Engineer: The target is a protein with a HicB-like antitoxin domain, from a toxin-antitoxin system. Its site spans strands, an acidic loop and the side of a helix, and our binder is an antibody Fv.

Target: MFYTVILEPDEDGVWVAECLELLGCFSQGKTQEEALNNIKDAIKLYLEVKQELNMHSQRKVCQVEVA

Starting binder: VH: QVQLQQPGAEVVKPGASVRLSCKASGYTDTDDIMNWVKQRPGQGLEWIGNIDPEDGDTNHNEKFKSKATLTADTSSSTAYMQLSSLTSDDSAVYYCARSKRNSPYLKYWGQGTTLTVSS VL: DVQMTQSPASLSVSVGETVTITCRASENIIGNLAWYQQKQGKSPQLLVYAADTLKAGVPSRFSGSGSGTQYSLKINSLQSEDFGSYYCQHGLFFRTTFGSGTKLEIK

Predicted structure:
């Protein structure tokens, strides 16, 4: 199973990873590799404890195929 | 450098509503999130909720979901929290604090508004 | 939801001593933990985030550590300006919880 992750450094040089398909699922690391490893753990935990939040259930992440 | 400006004090009657404000000044990122935190005298910090000013999305601590209504006005860089049906338990200092959308950490804090609910 | 157990509730210590404050989460929080300092009559200020990253400008005598469910803030060689209250905080999946706080007082 694959998930889309955005990486961005903060002002202190800490890498922040955000999973686009899972609202509020993010992690940090001192390196890009560490942040990517941590987001895997965050995604696993998210899927185990996932509950719909009223406000965030209005957001949809969609994938479309372009022919 | 971001500064968050809050009124110093508010005095209100039990049963009333109040709207507390938090104005951001200085340069801010468009992906910043405004958070609200309660602190009763001599007590610890309680997170109330947050709002993304860009799209109006909110998240609440369930304890405060019916008590607090969060709004924002991006044109004035001001966030608001309305507290309803006030009781003495609502007497506290209320802070606003900023975080990034992808981070829970509250890096910038207002000075706090002291709310007194008094007969 | 995640419960945060912070200890001790208070400490009486002298300038120059080393202090350790702990925060235990009821479930794995994957290093999503911050520490805040609040001086009397002031708003809280971020000291450490992402478990062990010092915010810019924070003195190096402060350090954070931990993983999983257990985290610590250490203050080496305590200074007079370090007295006040300390709070841990986690945030994950739109859930945010503060610890109950630790009051650090002059002995």
């Amino acid at each position: 199973m694959f998930y889309t992750v955005i990486l961005e450094p903060d002002e202190d040089g800490v890498w922040v990873a955000e999973c686009l398909e899972l609202l509020g699922c993010f992690s940090q690391g001192k390196t890009q590799e560490e942040a990517l490893n941590n987001i895997k753990d965050a995604i696993k935990l998210y899927l185990e404890v996932k509950q719909e939040l009223n406000m965030h259930s209005q957001r949809k992440v969609c994938q479309v195929e372009v022919a | 450098q971001v500064q968050l400006q809050q009124p110093g004090a508010e005095v209100v009657k039990p049963g009333a509503s109040v709207r507390l404000s938090c104005k951001a000044s200085g340069y801010t990122d468009t992906d910043d999130i405004m958070n609200w935190v309660k602190q009763r005298p001599g007590q610890g910090l309680e997170w109330i909720g947050n709002i993304d000013p860009e799209d109006g999305d909110t998240n609440h601590n369930e304890k405060f979901k019916s008590k607090a209504t969060l709004t924002a006005d991006t044109s004035s860089s001001t966030a608001y929290m309305q507290l309803s049906s006030l009781t003495s338990d609502d007497s506290a200092v209320y802070y606003c604090a900023r975080s990034k959308r992808n981070s829970p950490y509250l890096k910038y804090w207002g000075q706090g508004t002291t709310l007194t609910v008094s007969s | 939801d995640v419960q945060m157990t912070q200890s001790p509730a208070s400490l009486s210590v002298s300038v120059g001593e080393t202090v350790t404050i702990t925060c235990r989460a009821s479930e794995n929080i994957i290093g999503n933990l911050a520490w805040y300092q609040q001086k009397q009559g002031k708003s809280p200020q971020l000291l450490v985030y992402a478990a062990d990253t010092l915010k810019a400008g924070v003195p190096s005598r402060f350090s954070g550590s931990g993983s999983g469910t257990q985290y610590s803030l250490k203050i080496n060689s305590l200074q007079s300006e370090d007295f006040g209250s300390y709070y841990c905080q986690h945030g994950l999946f739109f859930r945010t919880t503060f610890g109950s706080g630790t009051k650090l007082e002059i002995k």

Analyst: All structures and binding effects here come from computation, not measurement. HC and LC mark the binder's heavy and light chains, each numbered sequentially; residues without a chain label are the target's.

At the start, the third HC loop lies against V16, E18, F26 and Q28, with HC K107 forming salt bridges to D10 and E11. LC Y49 also meets that acidic loop, while LC I30 and LC F93 rest on the helix.

Engineer: What does HC T58I with HC N102Y do?

Analyst: Predicted binding is about unchanged, so the start remains the incumbent. HC T58 has no steady contact, and HC N102 lies against V16 and E18. The mutant cannot be placed confidently, leaving its contacts unknown.

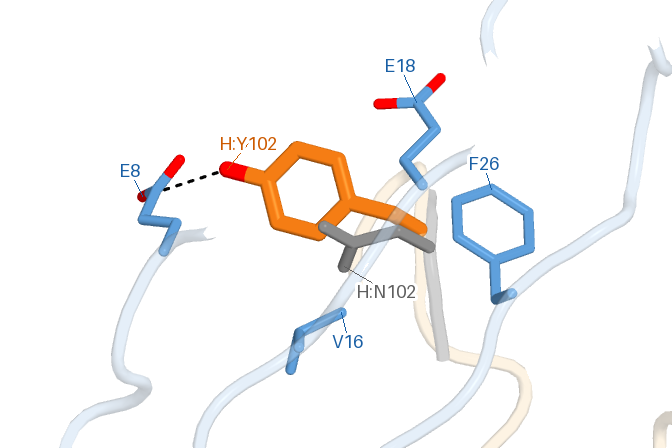
HC N102Y near E8, V16, E18 and F26, with the old side chain gray, the new one orange and target residues blue. The close-ups each come from a single predicted structure, whose polar contacts are dashed; the discussion ignores those that don't recur across predictions.

Engineer: And HC P104D?

Analyst: It scores level with the incumbent and is not kept. Aspartate rests on F26 as proline does, while LC N32 loses its hydrogen bond to Q28.

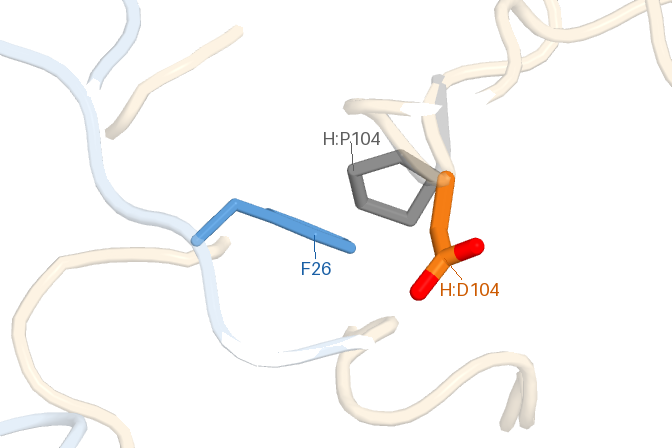
HC P104D beside F26.

Engineer: What about HC N59Y with HC R101E?

Analyst: Predicted affinity holds steady, and the incumbent stays. Neither position has a lasting contact before or after, which may explain why even a charge reversal is tolerated.

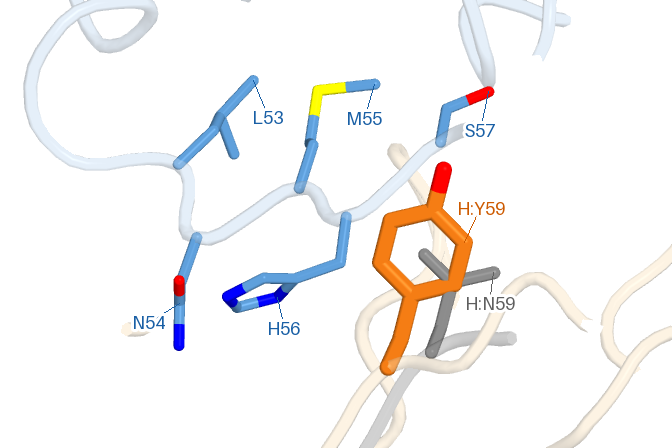
HC N59Y with target residues L53 through S57.

Engineer: How does LC F94Y fare?

Analyst: It roughly ties by the score and is set aside. Tyrosine keeps the contacts with L23 and G24 and adds a hydrogen bond to R59, to no evident benefit.

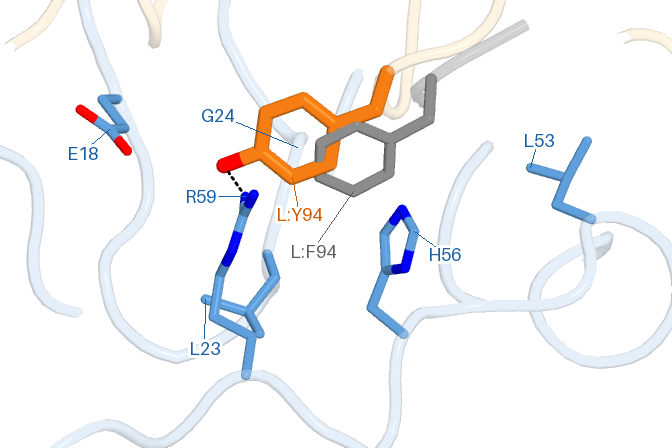
LC F94Y near L23, G24 and R59.

Engineer: And HC Y105F with LC F94L?

Analyst: Predicted binding is improved, making this mutant the incumbent. Without the hydroxyl, HC F105 still touches Q28 but cannot hydrogen-bond to it. LC L94 covers L23 and G24 as the ring did, and LC I30 trades L45 for N38. These contacts do not clearly explain the gain, and neither swap can take sole credit.

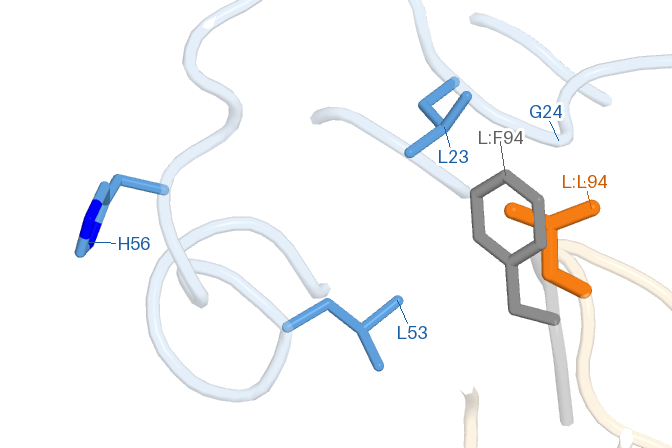
LC F94L near L23 and G24.

Engineer: What comes of LC G31T with LC Y49D?

Analyst: Predicted affinity falls, so both are dropped. LC G31 only grazes Q28, but LC Y49 hydrogen-bonds to D10 and D12 and covers V14. The new pose is uncertain, though aspartate could plausibly repel that acidic loop.

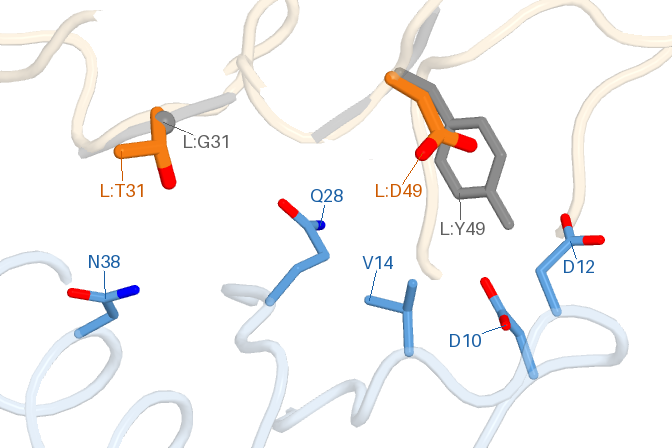
LC Y49D and LC G31T with D10, D12, V14, Q28 and N38.

Engineer: What about HC S103Q with HC P104D?

Analyst: Predicted affinity rises sharply, and both swaps enter the incumbent. Where serine only brushed F26, the longer HC Q103 hydrogen-bonds to D10 and Q28 and lies against V16. HC D104 stays on F26, while HC F105 mostly leaves Q28. Since HC P104D alone was neutral earlier, glutamine's reach is the likelier cause, though the two may cooperate.

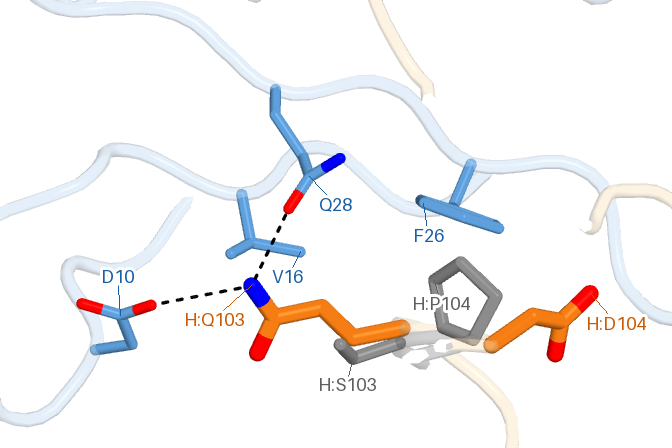
HC S103Q and HC P104D with D10, V16, F26 and Q28.

Engineer: And HC K100R?

Analyst: Predicted binding is essentially unchanged, so lysine stays. Neither side chain holds a steady target contact in this setting.

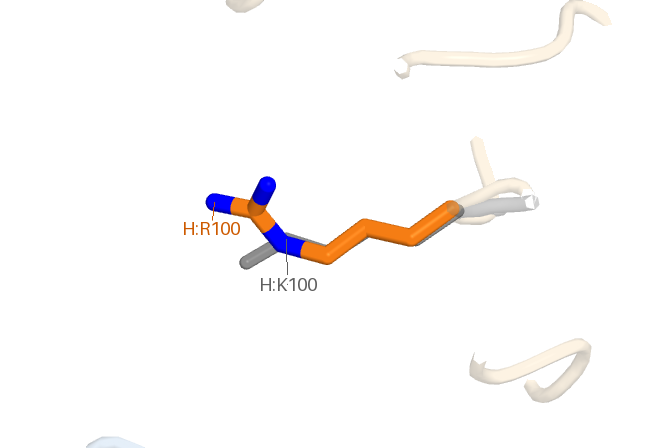
HC K100R, with no target residue near enough to draw.

Engineer: What does HC F105A do?

Analyst: This mutant scores far above the incumbent and replaces it. The ring was only skimming Q28, and alanine makes no steady contact. However, HC D104 gains a hydrogen bond to Q28, HC Q103 settles against D10, and HC K100 forms a salt bridge with E11, although a few LC contacts lapse. Removing the bulk probably lets the loop seat its polar groups better.

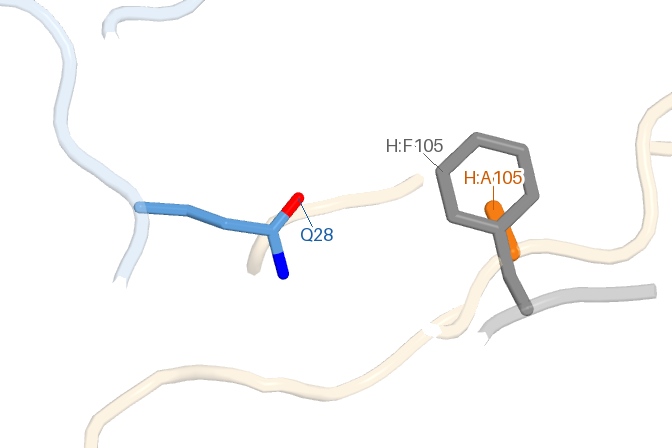
HC F105A beside Q28.

Engineer: How about HC R101H with LC F93I?

Analyst: It is far inferior by the score and is discarded. HC H101 gains a hydrogen bond to E18. LC I93 keeps Y46 but trades C25 and L45 for V49 and L53, losing the backbone hydrogen bond to G24. The phenyl ring may hold that backbone in register, but the swaps are not separated.

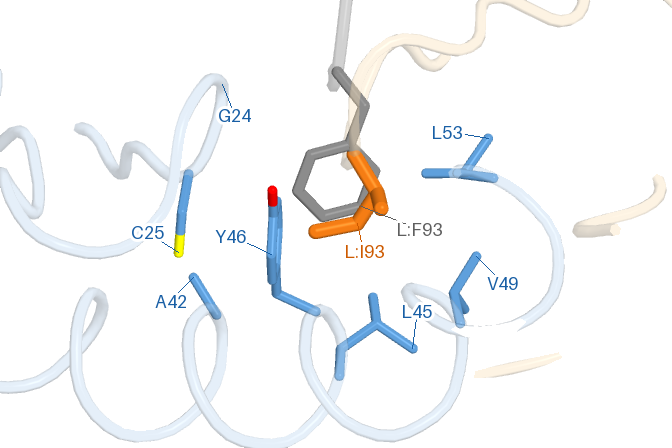
LC F93I among G24, C25, L45, Y46, V49 and L53.

Engineer: And LC Y49A with LC A50N?

Analyst: Predicted binding is greatly reduced, and the incumbent stands. Alanine cannot supply tyrosine's hydrogen bonds to D10 and D12, and asparagine may crowd Q28, which LC A50 touches. With no reliable pose for the mutant, this remains inference.

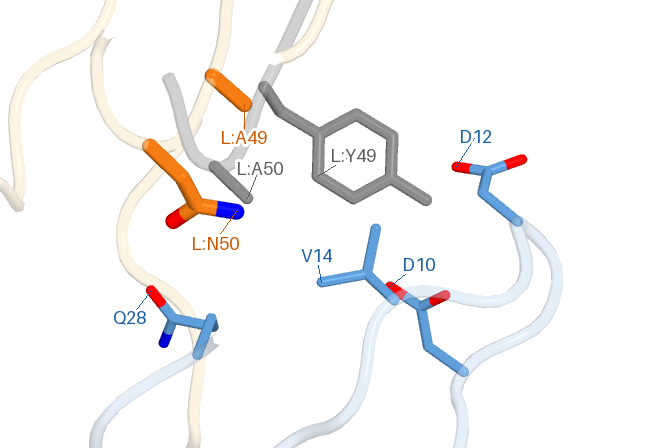
LC Y49A and LC A50N with D10, D12, V14 and Q28.

Engineer: What about LC A50T with LC G91M?

Analyst: The pair scores far below the incumbent and is dropped. Threonine adds a hydrogen bond to Q28, while methionine, like glycine, scarcely reaches F26. Meanwhile HC Q103 loses D10 and HC K100 loses E11, suggesting that added bulk unsettles the HC loop.

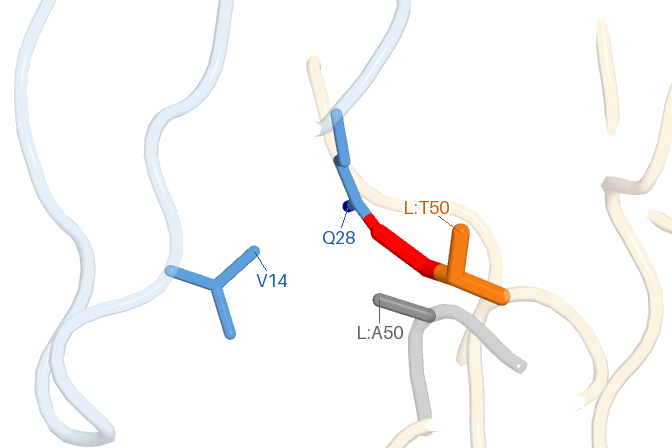
LC A50T near V14 and Q28.

Engineer: How does HC D104R fare?

Analyst: Predicted affinity falls steeply, so aspartate stays. Arginine still lies on F26 but lacks the hydrogen bond to Q28, and the bridge from HC K100 to E11 disappears. Despite the target's acidity, a short hydrogen-bond acceptor seems to suit this spot better than a long cation.

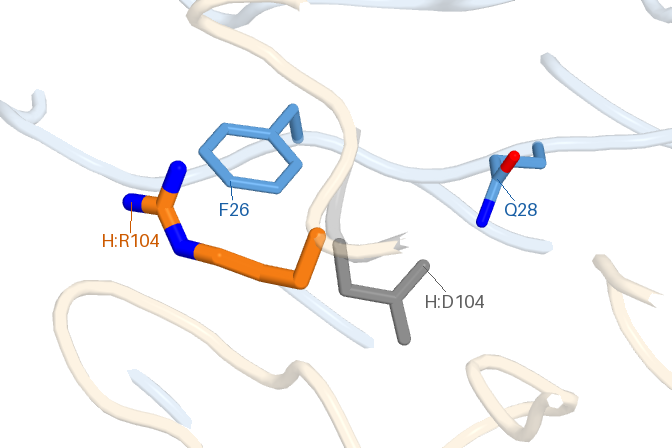
HC D104R beside F26 and Q28.

Engineer: And HC D104G with LC Y49H?

Analyst: Predicted binding is much reduced, and neither is kept. Glycine gives up Q28 and most of F26; histidine retains D12 but not D10 or V14. HC Q103 also loses its bond to Q28, and LC F93 its bond to G24. Either swap could be responsible.

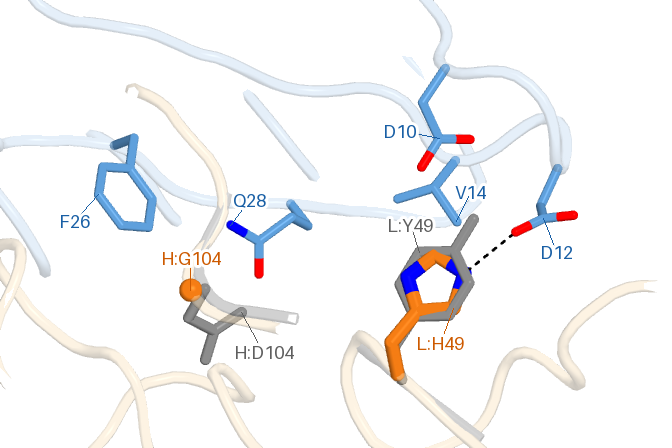
LC Y49H and HC D104G with D10, D12, V14, F26 and Q28.

Engineer: What of HC D104G with HC K107S?

Analyst: The incumbent is far superior by the score and stays. Glycine again loses Q28, as does HC Q103, and serine forfeits lysine's salt bridges to D10 and E11. A looser loop and lost charge pairing may both contribute.

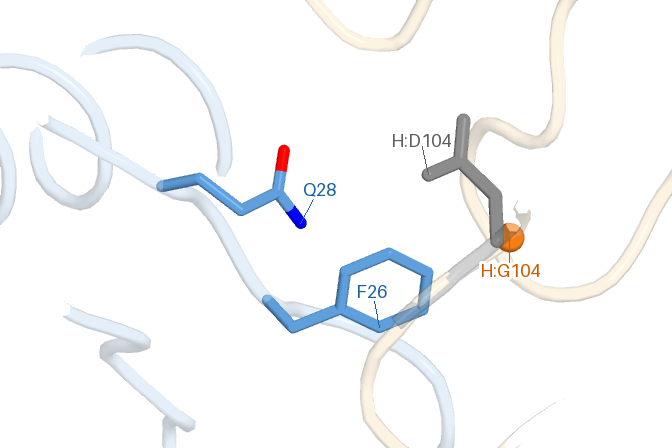
HC D104G beside F26 and Q28.

Engineer: How about HC R101Y with HC N102M?

Analyst: Predicted affinity falls a long way, and both are rejected. Tyrosine grazes E18 where arginine grazed F26. Methionine keeps E18 but leaves V16 for G24 and F26, and HC K100 loses E11, perhaps because the loop shifts.

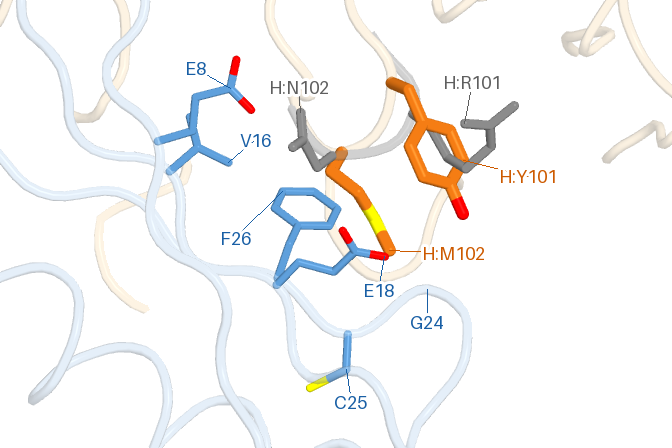
HC N102M and HC R101Y near V16, E18, G24 and F26.

Engineer: And HC R101K with LC N32H?

Analyst: This mutant scores far below the incumbent, which is retained. Lysine, like arginine, makes only glancing contact. Histidine replaces asparagine's hydrogen bond to Q28 with one to the F26 backbone, while HC Q103 loses D10 and HC K100 loses E11. The disturbed polar network is a plausible cause, though neither swap is isolated.

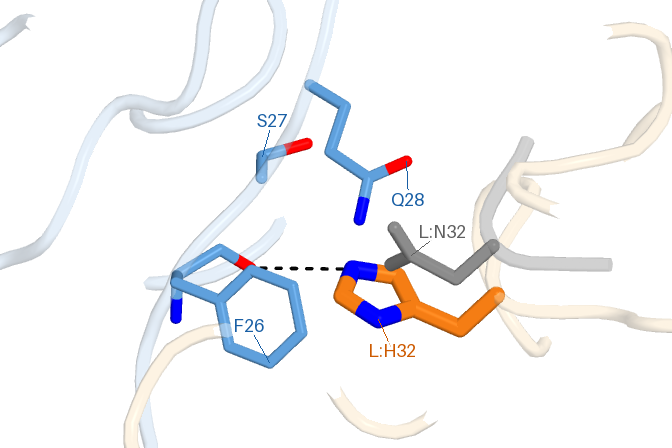
LC N32H beside F26, S27 and Q28.

Engineer: Which design is best overall?

Analyst: The one carrying HC S103Q, HC P104D, HC Y105A (by way of phenylalanine) and LC F94L. Its predicted binding is greatly improved over the start, and its interface is modelled with confidence.

Final binder: VH: QVQLQQPGAEVVKPGASVRLSCKASGYTDTDDIMNWVKQRPGQGLEWIGNIDPEDGDTNHNEKFKSKATLTADTSSSTAYMQLSSLTSDDSAVYYCARSKRNQDALKYWGQGTTLTVSS VL: DVQMTQSPASLSVSVGETVTITCRASENIIGNLAWYQQKQGKSPQLLVYAADTLKAGVPSRFSGSGSGTQYSLKINSLQSEDFGSYYCQHGLFLRTTFGSGTKLEIK

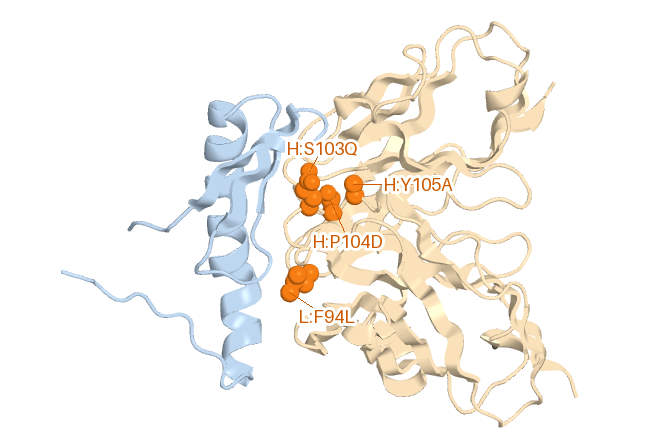
The final complex, with the target pale blue, the binder pale orange and side chains that differ from the start as orange spheres.

Engineer: So what does this target want from a binder?

Analyst: The predictions favor a polar network around Q28: a long amide at HC 103 that also reaches D10, a short acceptor such as aspartate at HC 104, and asparagine at LC 32, with a small residue at HC 105 apparently making room. At the acidic loop, D10 to D12, they favor lysines at HC 100, HC 107 and LC 55, plus tyrosine at LC 49. Hydrophobic side chains cover the rest: LC F93 on C25, L45 and Y46, LC L94 on L23, LC L92 on F26, and LC I30 on the helix.

They disfavor arginine at HC 104 and a ring at HC 105. On the weaker evidence of paired swaps, they also disfavor glycine at HC 104, extra bulk at LC 50, and replacing LC N32, LC Y49, LC F93 or HC K107. A new hydrogen bond is not expected to help if the existing network comes apart to make it.